The surface we are looking at belongs to BrxC, a monothiol bacilliredoxin from Bacillus subtilis. Helices, loops and short stretches of strand meet here, mixing charged side chains with hydrophobic patches and exposed backbone. The binder covering it is an antibody Fv.

The target sequence: MAKQLIQSEEEFKRIAEQEGVFVFLKHSTTCPISQAAFHEFDAFANQHEDVPAYYLQVQEARPLSNFIAETYGVKHESPQIFIIQNGEVKWHTSHSQITEAAIEQHLS

The starting design: VH: QVQLVQSGAEVKKPGASVKVSCKASGYTFTTGLINWVRQAPGQGLEWMGDIGIRFGVTQYDKKFQGRVTMTRDTSISTAYMELSRLRSDDTAVYYCARGVFPKGGRKVDQVWGQGTTVTVSS VL: DIQMTQSPSFLSASVGDRVTITCRASQGIRGYLAWYQQKPEKAPKRLIYAASNLQSGVPSRFSGSGSGTEFTLTISSLQPEDFATYYCQQYYRGIYTFGQGTKLEIK

In silico complex, binder last:
Amino acid sequence: MAKQLIQSEEEFKRIAEQEGVFVFLKHSTTCPISQAAFHEFDAFANQHEDVPAYYLQVQEARPLSNFIAETYGVKHESPQIFIIQNGEVKWHTSHSQITEAAIEQHLS
Amino acid sequence: QVQLVQSGAEVKKPGASVKVSCKASGYTFTTGLINWVRQAPGQGLEWMGDIGIRFGVTQYDKKFQGRVTMTRDTSISTAYMELSRLRSDDTAVYYCARGVFPKGGRKVDQVWGQGTTVTVSS
Amino acid sequence: DIQMTQSPSFLSASVGDRVTITCRASQGIRGYLAWYQQKPEKAPKRLIYAASNLQSGVPSRFSGSGSGTEFTLTISSLQPEDFATYYCQQYYRGIYTFGQGTKLEIK
């Protein structure tokens, strides 16, 4: 599978140091806006298998969601996507702005 | 230019420990991985482990688990590898490398230190 | 752990020859494989990452291919500076293991 679920701070710490670029999505399974964002993210991940793609489910991983906000100094939102390059936030957006095209645009 | 400069050669007796330093320059030493790779005389490359700069999280090859400790000090942009209970077969050149392992077509460079020779002799 | 097996261990060739070095993984690693060149008393230099992507500054006579468990490094026309030892390395997951190396010498 192109996308990978992460659930804990330990899992996140291991992937967060990888160099190059990766993306991750904060997903709310009960939110229609987040369902739409998740679909866009999945389409992106399947078409860009060379880019590591991770997600969390906010309701099941609130400590991790808070840790990510603290780590990057970016206010928590749901849904929310990050592009991380060399350990730093390259770009982030939230809600209906999360599209396959927007993710692709900010990778380059 | 990103550079990694390692500490000088060491001669040790069996049972001792060695700590090799790897000082980074040319970039902000706040995130990323530092890998440690060794090479015994006439032998191939052997990956020992890595450390994440931001969180200090390590991953070691099981061969070295219990004998190796990798640390970093961000205030002086330096990573360290310490190997204890040295044996004669630990004689090798020890390299640090900035770990850039792209999963796809993004162009990225990798940087290696010059190597540190550790000789363990009785 | 994922073991990497290179073949051949030793290769003798002439300037101008086309050479191919093979690397086999003990389990699938998708395309997460790098190739390195190492000359005596020097640190290794990565030539190829992600199985087929050429590092900046590496001559176009070098190429890589493969996916899953079988990978090749090809040098299309050997030059004098290409005589060295070559290593593959997987970085799919876990520890990042190297192949045992292929020494390429002048015939």

Every structure and every change in binding here is computed, and none is measured. Binder residues carry H: or L: for the heavy or light chain, target residues have no prefix, and numbering is sequential along each chain. Each candidate is made from and compared with the template, the best design so far.

## Candidate 1

We begin with H:L33Y, and predicted affinity holds about steady. In CDR-H1, H:Leu33 rests against Glu17. Tyrosine keeps that contact and reaches Arg14, hydrogen bonding to its side chain and backbone, while H:Val100 leaves Glu19. The extra bonds bring no clear net benefit, so leucine stays.

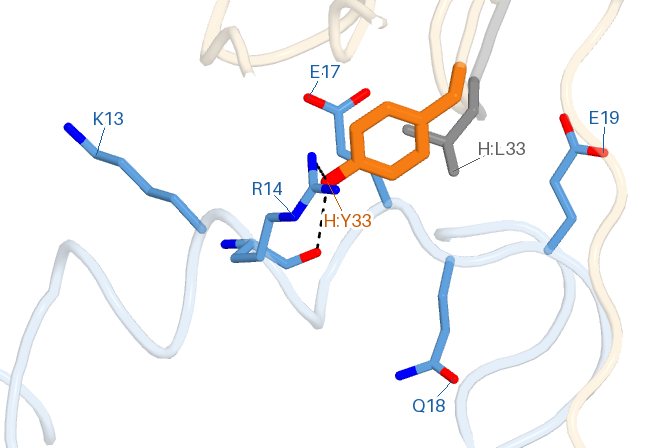
H:L33Y near Arg14 and Glu17, with the old side chain in gray, the new one in orange and target residues in blue. Dashes in these pictures mark polar contacts in a single prediction; the description keeps to bonds found in a majority of the models.

## Candidate 2

With H:R54K, predicted affinity is essentially unchanged. This CDR-H2 arginine hydrogen bonds to Glu17 through its own backbone, and also to the backbone of Thr71. Lysine keeps only the former, but a new bond from H:Thr31 to Glu17 may compensate. The template keeps arginine.

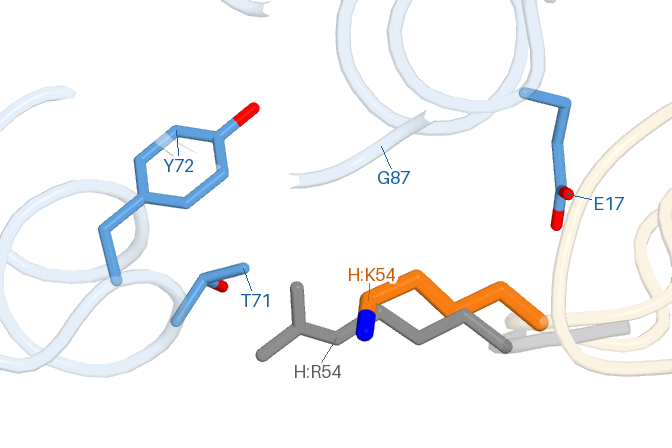
H:R54K beside Glu17, Thr71 and Tyr72.

## Candidate 3

H:I53R leaves predicted affinity about where it was. The CDR-H2 isoleucine only grazes Glu17, whereas arginine forms a salt bridge with Glu19, and H:Val100 loses its contact there. The cost of drawing charges out of water may cancel the attraction. The edit is not kept.

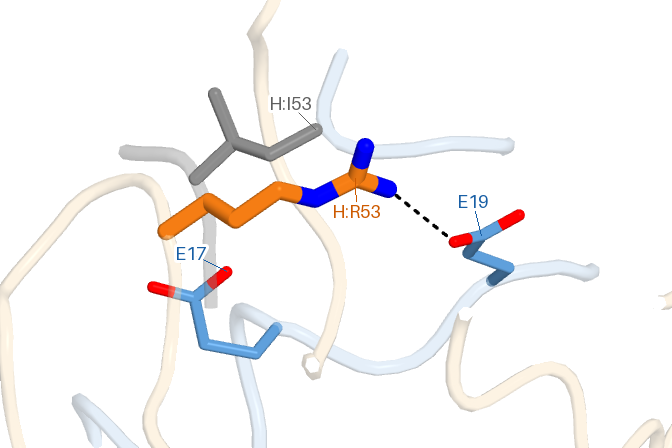
H:I53R with Glu17 and Glu19.

## Candidate 4

Next comes H:G52H, and predicted affinity falls sharply. This CDR-H2 glycine hardly meets Glu17, yet with histidine the binder cannot be placed reliably. The loop may need glycine's small size or backbone freedom, and the template retains it.

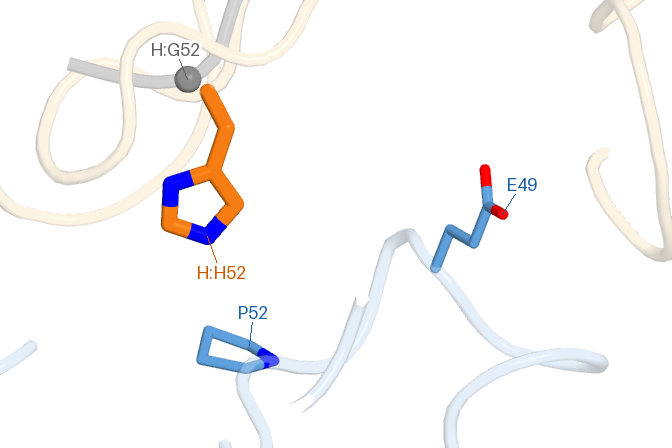
H:G52H with Glu49 and Pro52, the old binder overlaid on the new pose.

## Candidate 5

Under H:T31Q + H:F55E + L:R30E, predicted affinity falls steeply. In the template, H:Thr31 hydrogen bonds to the Asn86 backbone, H:Phe55 lies against Lys13 and Phe67, and L:Arg30 skims Met1. The candidate has no trustworthy pose and is dropped. Putting a charge where an aromatic ring packs is plausibly costly, but we cannot separate the edits.

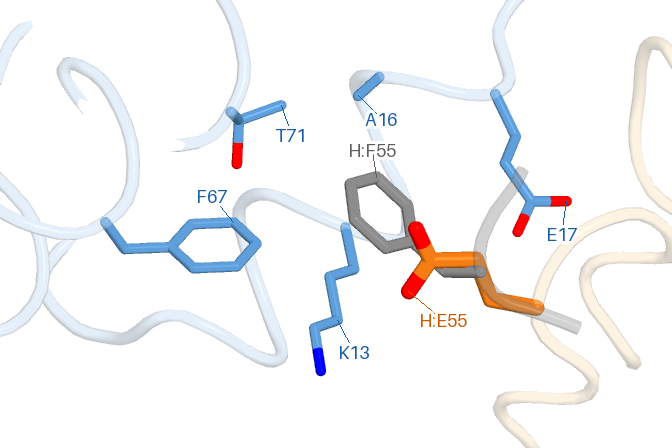
H:F55E with Lys13, Glu17 and Phe67.

## Candidate 6

Predicted affinity rises slightly with H:G104T. In CDR-H3, glycine offers a backbone hydrogen bond to the backbone of target Asp50. Threonine still bonds there and also nestles against Gly20, Val21 and Pro52. Its small, branched side chain seems to suit this nonpolar patch, although H:Arg98 and H:Val100 lose contacts with Glu19. This becomes the template.

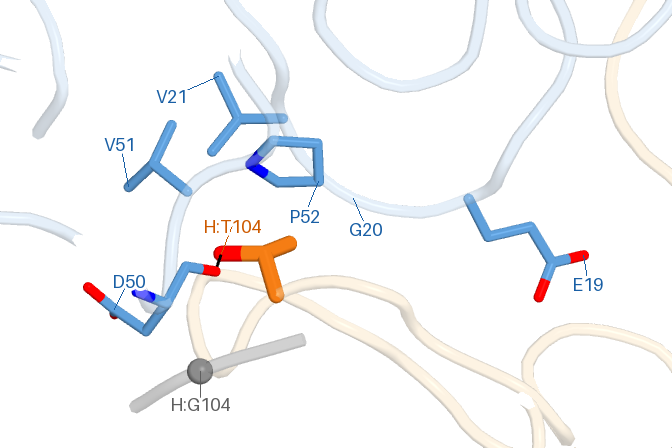
H:G104T among Gly20, Val21, Asp50 and Pro52.

## Candidate 7

H:G52R + H:R106L + L:Y32D brings a large fall in predicted affinity. Beforehand, H:Arg106 touches Val21 and Val51 and pairs with target Asp50, while the other two positions scarcely reach the target. Afterwards, no dependable pose emerges. Losing H:Gly52 could be enough, judging by the histidine variant, but the cause is not isolated. The template stands.

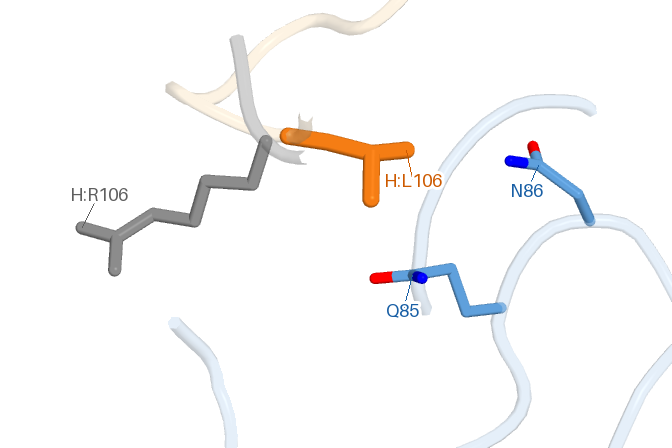
H:R106L with Gln85 and Asn86, the old binder overlaid on the new pose.

## Candidate 8

Now take L:Y32H: predicted affinity rises a little. The CDR-L1 tyrosine just brushes Glu49, and histidine makes no lasting target contact, so the contacts do not explain the gain. We carry the edit forward.

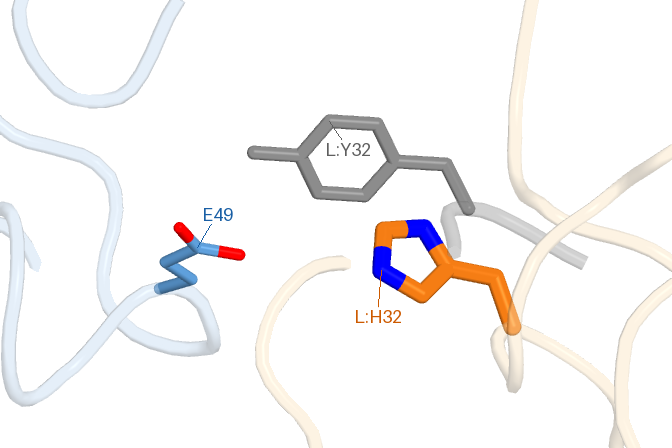
L:Y32H with Glu49.

## Candidate 9

For L:R30S, predicted affinity stays about level. Neither residue at this CDR-L1 position engages the target steadily, which may explain the tolerance. Elsewhere, H:Arg98 regains its salt bridge with Glu19 and H:Arg54 loses its packing against Thr71. The template is unchanged.

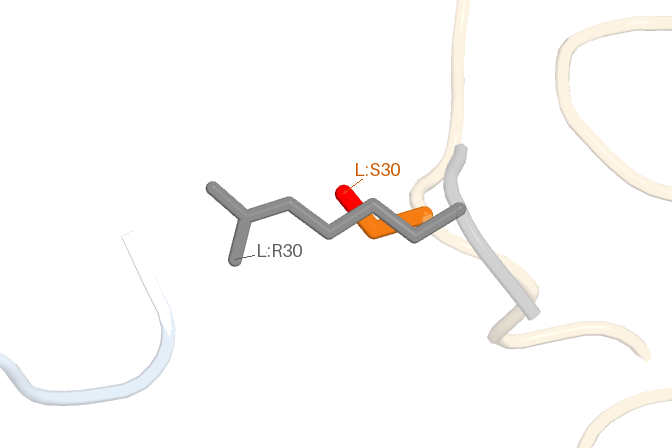
L:R30S, with the old binder overlaid on the new pose.

## Candidate 10

With H:G32K, predicted affinity falls. The CDR-H1 glycine's backbone hydrogen bond to Glu17 gives way to a lysine that leans on Asn86 and pairs with Glu88. H:Leu33 also leaves Glu17, and H:Thr104 leaves Pro52. The new salt bridge apparently cannot repay this disturbance, so glycine stays.

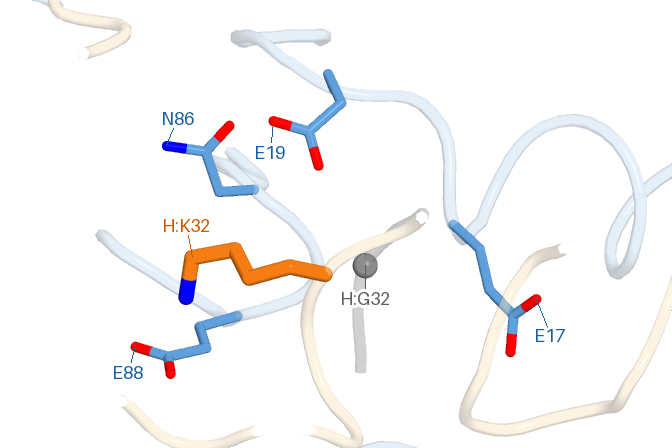
H:G32K with Glu17, Asn86 and Glu88.

## Candidate 11

The combination H:I53A + H:R106Q + L:G94L makes predicted affinity fall a long way. H:Ala53 preserves a backbone bond to Glu17, and the backbone of L:Leu94 finds Arg14. H:Gln106 stays against Val21 but cannot form arginine's salt bridge to target Asp50. The whole pose shifts, rearranging the CDR-H1 contacts. No single edit can be blamed, and none is kept.

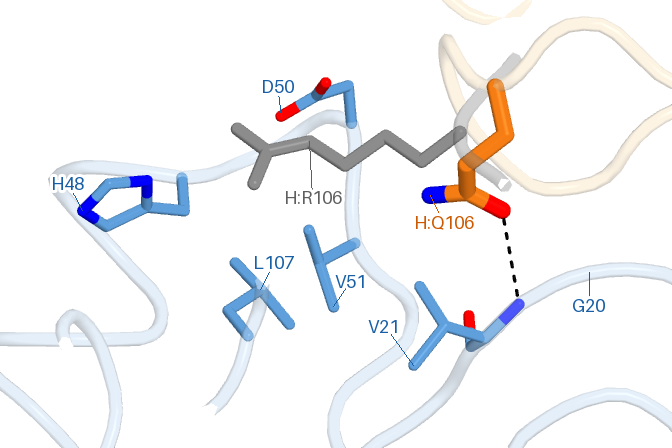
H:R106Q near Val21, Asp50 and Val51.

## Candidate 12

Predicted affinity falls heavily with H:T30R + H:G32Y + H:K103L. From previously marginal positions, H:Arg30 pairs with Glu88 and H:Leu103 meets Gln18 and Pro52. H:Tyr32 contacts Glu19 and Asn86, but the backbone bonds from H:Gly32 and H:Ile53 to Glu17 disappear. This echoes H:G32K and suggests that the fit around Glu17 matters, though all three edits may contribute. We keep the template.

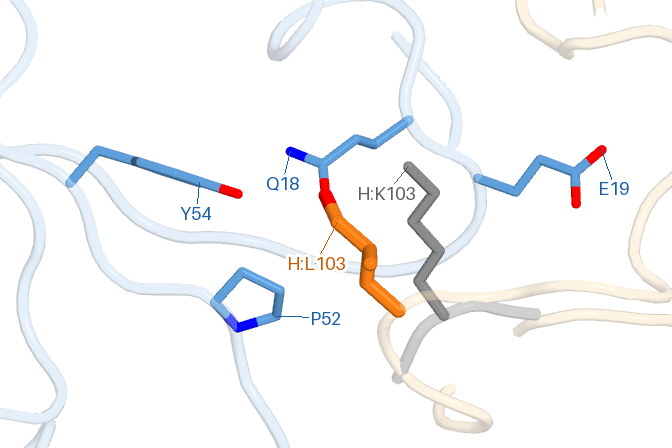
H:K103L with Gln18, Pro52 and Tyr54.

## Candidate 13

Next is H:F55L + H:R98K + H:V100H, and the fall in predicted affinity is large. The template's H:Phe55 spans Lys13, Ala16, Glu17 and Phe67, while the other two residues only graze Glu19. The candidate's pose is too uncertain to read. Loss of the ring is again a suspect, but only a suspect, and the edits are set aside.

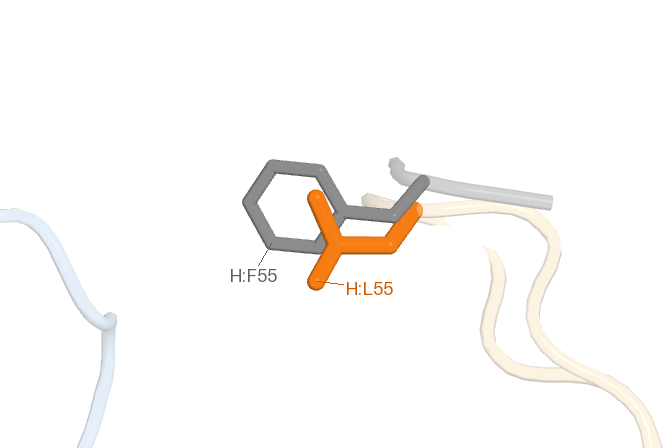
H:F55L, with the old binder overlaid on the new pose.

## Candidate 14

After H:R54F, predicted affinity falls slightly. Phenylalanine keeps the Glu17 contacts but loses those with Thr71. Lysine also gives up the Thr71 bond, without a penalty on an earlier template, so a flexible, positive side chain may matter more than that bond. Arginine remains.

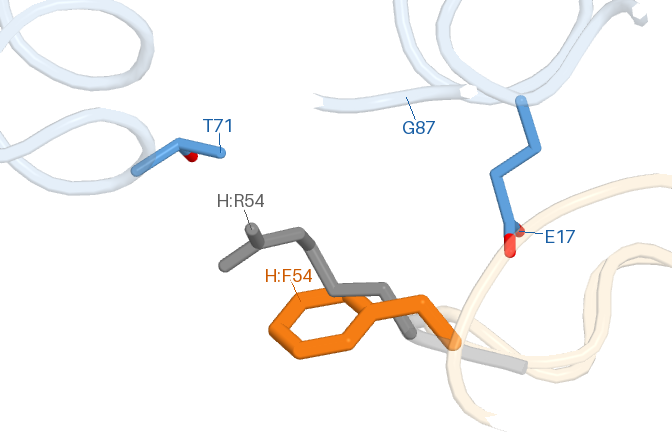
H:R54F with Glu17, Thr71 and Gly87.

## Candidate 15

With H:L33F + H:G56D + L:R30S, predicted affinity rises. Where H:Leu33 touches Glu17 and Glu19, phenylalanine lies against Arg14 and Glu17. The binder's H:Asp50 and H:Gln59 also engage Arg14, and H:Arg98 pairs with Glu19. H:Asp56, like glycine, hardly reaches Glu17, and L:Ser30 has no steady contact.

Enclosing Arg14 may help, but we cannot credit the ring alone: tyrosine here was neutral earlier, as was L:R30S, and H:G56D has no separate test. All three edits enter the template.

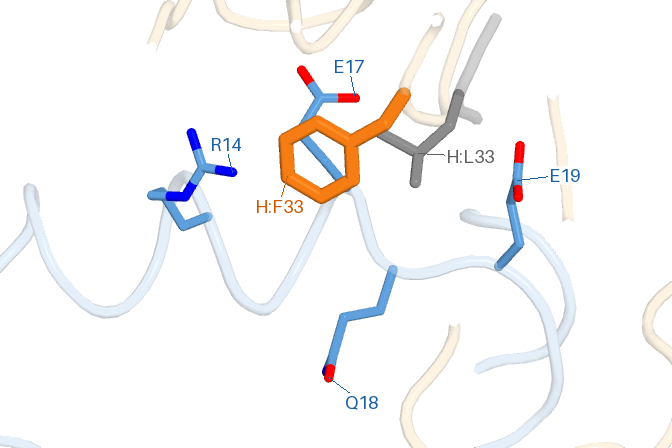
H:L33F beside Arg14, Glu17 and Glu19.

## Candidate 16

H:R106Y makes little difference to predicted affinity. Tyrosine gives up the salt bridge with target Asp50 but stays against Val21, touches Gln85, and hydrogen bonds to Lys90 and the Leu107 backbone. It looks like an even exchange, and the template keeps arginine.

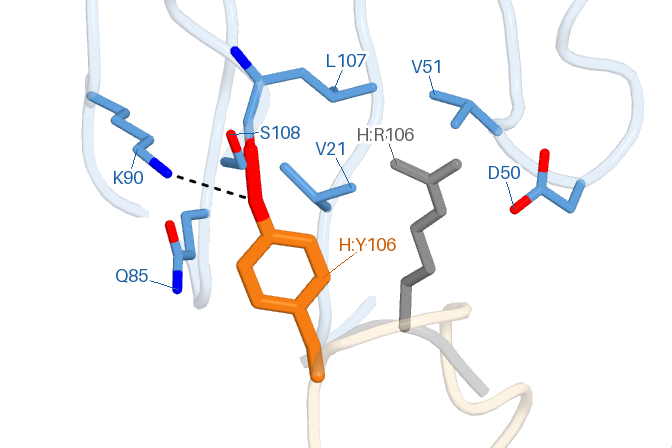
H:R106Y among Val21, Asp50, Gln85, Lys90 and Leu107.

## The design and its interface

The best design overall is candidate 15, which carries H:L33F + H:G56D + H:G104T + L:R30S + L:Y32H. Its predicted affinity is far above that of the start, and its interface is modelled with confidence.

Its sequence: VH: QVQLVQSGAEVKKPGASVKVSCKASGYTFTTGFINWVRQAPGQGLEWMGDIGIRFDVTQYDKKFQGRVTMTRDTSISTAYMELSRLRSDDTAVYYCARGVFPKTGRKVDQVWGQGTTVTVSS VL: DIQMTQSPSFLSASVGDRVTITCRASQGISGHLAWYQQKPEKAPKRLIYAASNLQSGVPSRFSGSGSGTEFTLTISSLQPEDFATYYCQQYYRGIYTFGQGTKLEIK

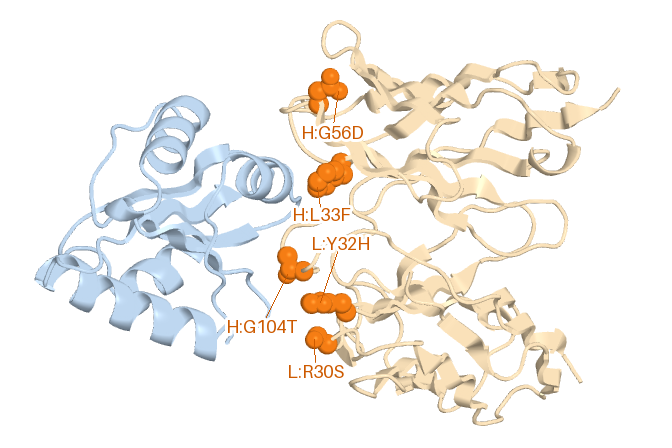
The whole final complex, with the target in pale blue, the binder in pale orange and side chains that differ from the start as orange spheres.

So what does this target want? The predictions favor a heavy-chain interface centered on Glu17, which takes hydrogen bonds from the backbones of H:Gly32, H:Ile53, H:Arg54 and H:Phe55. Around it, they favor an aromatic H:Phe55 against Lys13 and Phe67, and mildly prefer arginine or lysine at H:54. In the best model, H:Phe33, H:Gln59 and the acidic H:Asp50 surround Arg14, while the basic H:Arg98 meets Glu19.

Along CDR-H3, the predictions favor a compact threonine at H:104 beside Pro52, and accept arginine or tyrosine at H:106, each able to cover Val21 and reach a polar partner. They argue against bulky replacements for H:Gly32 and H:Gly52 and, less certainly, against removing the H:Phe55 ring. They also give little reason to add a salt bridge for its own sake, especially where it disturbs the backbone's hold on Glu17.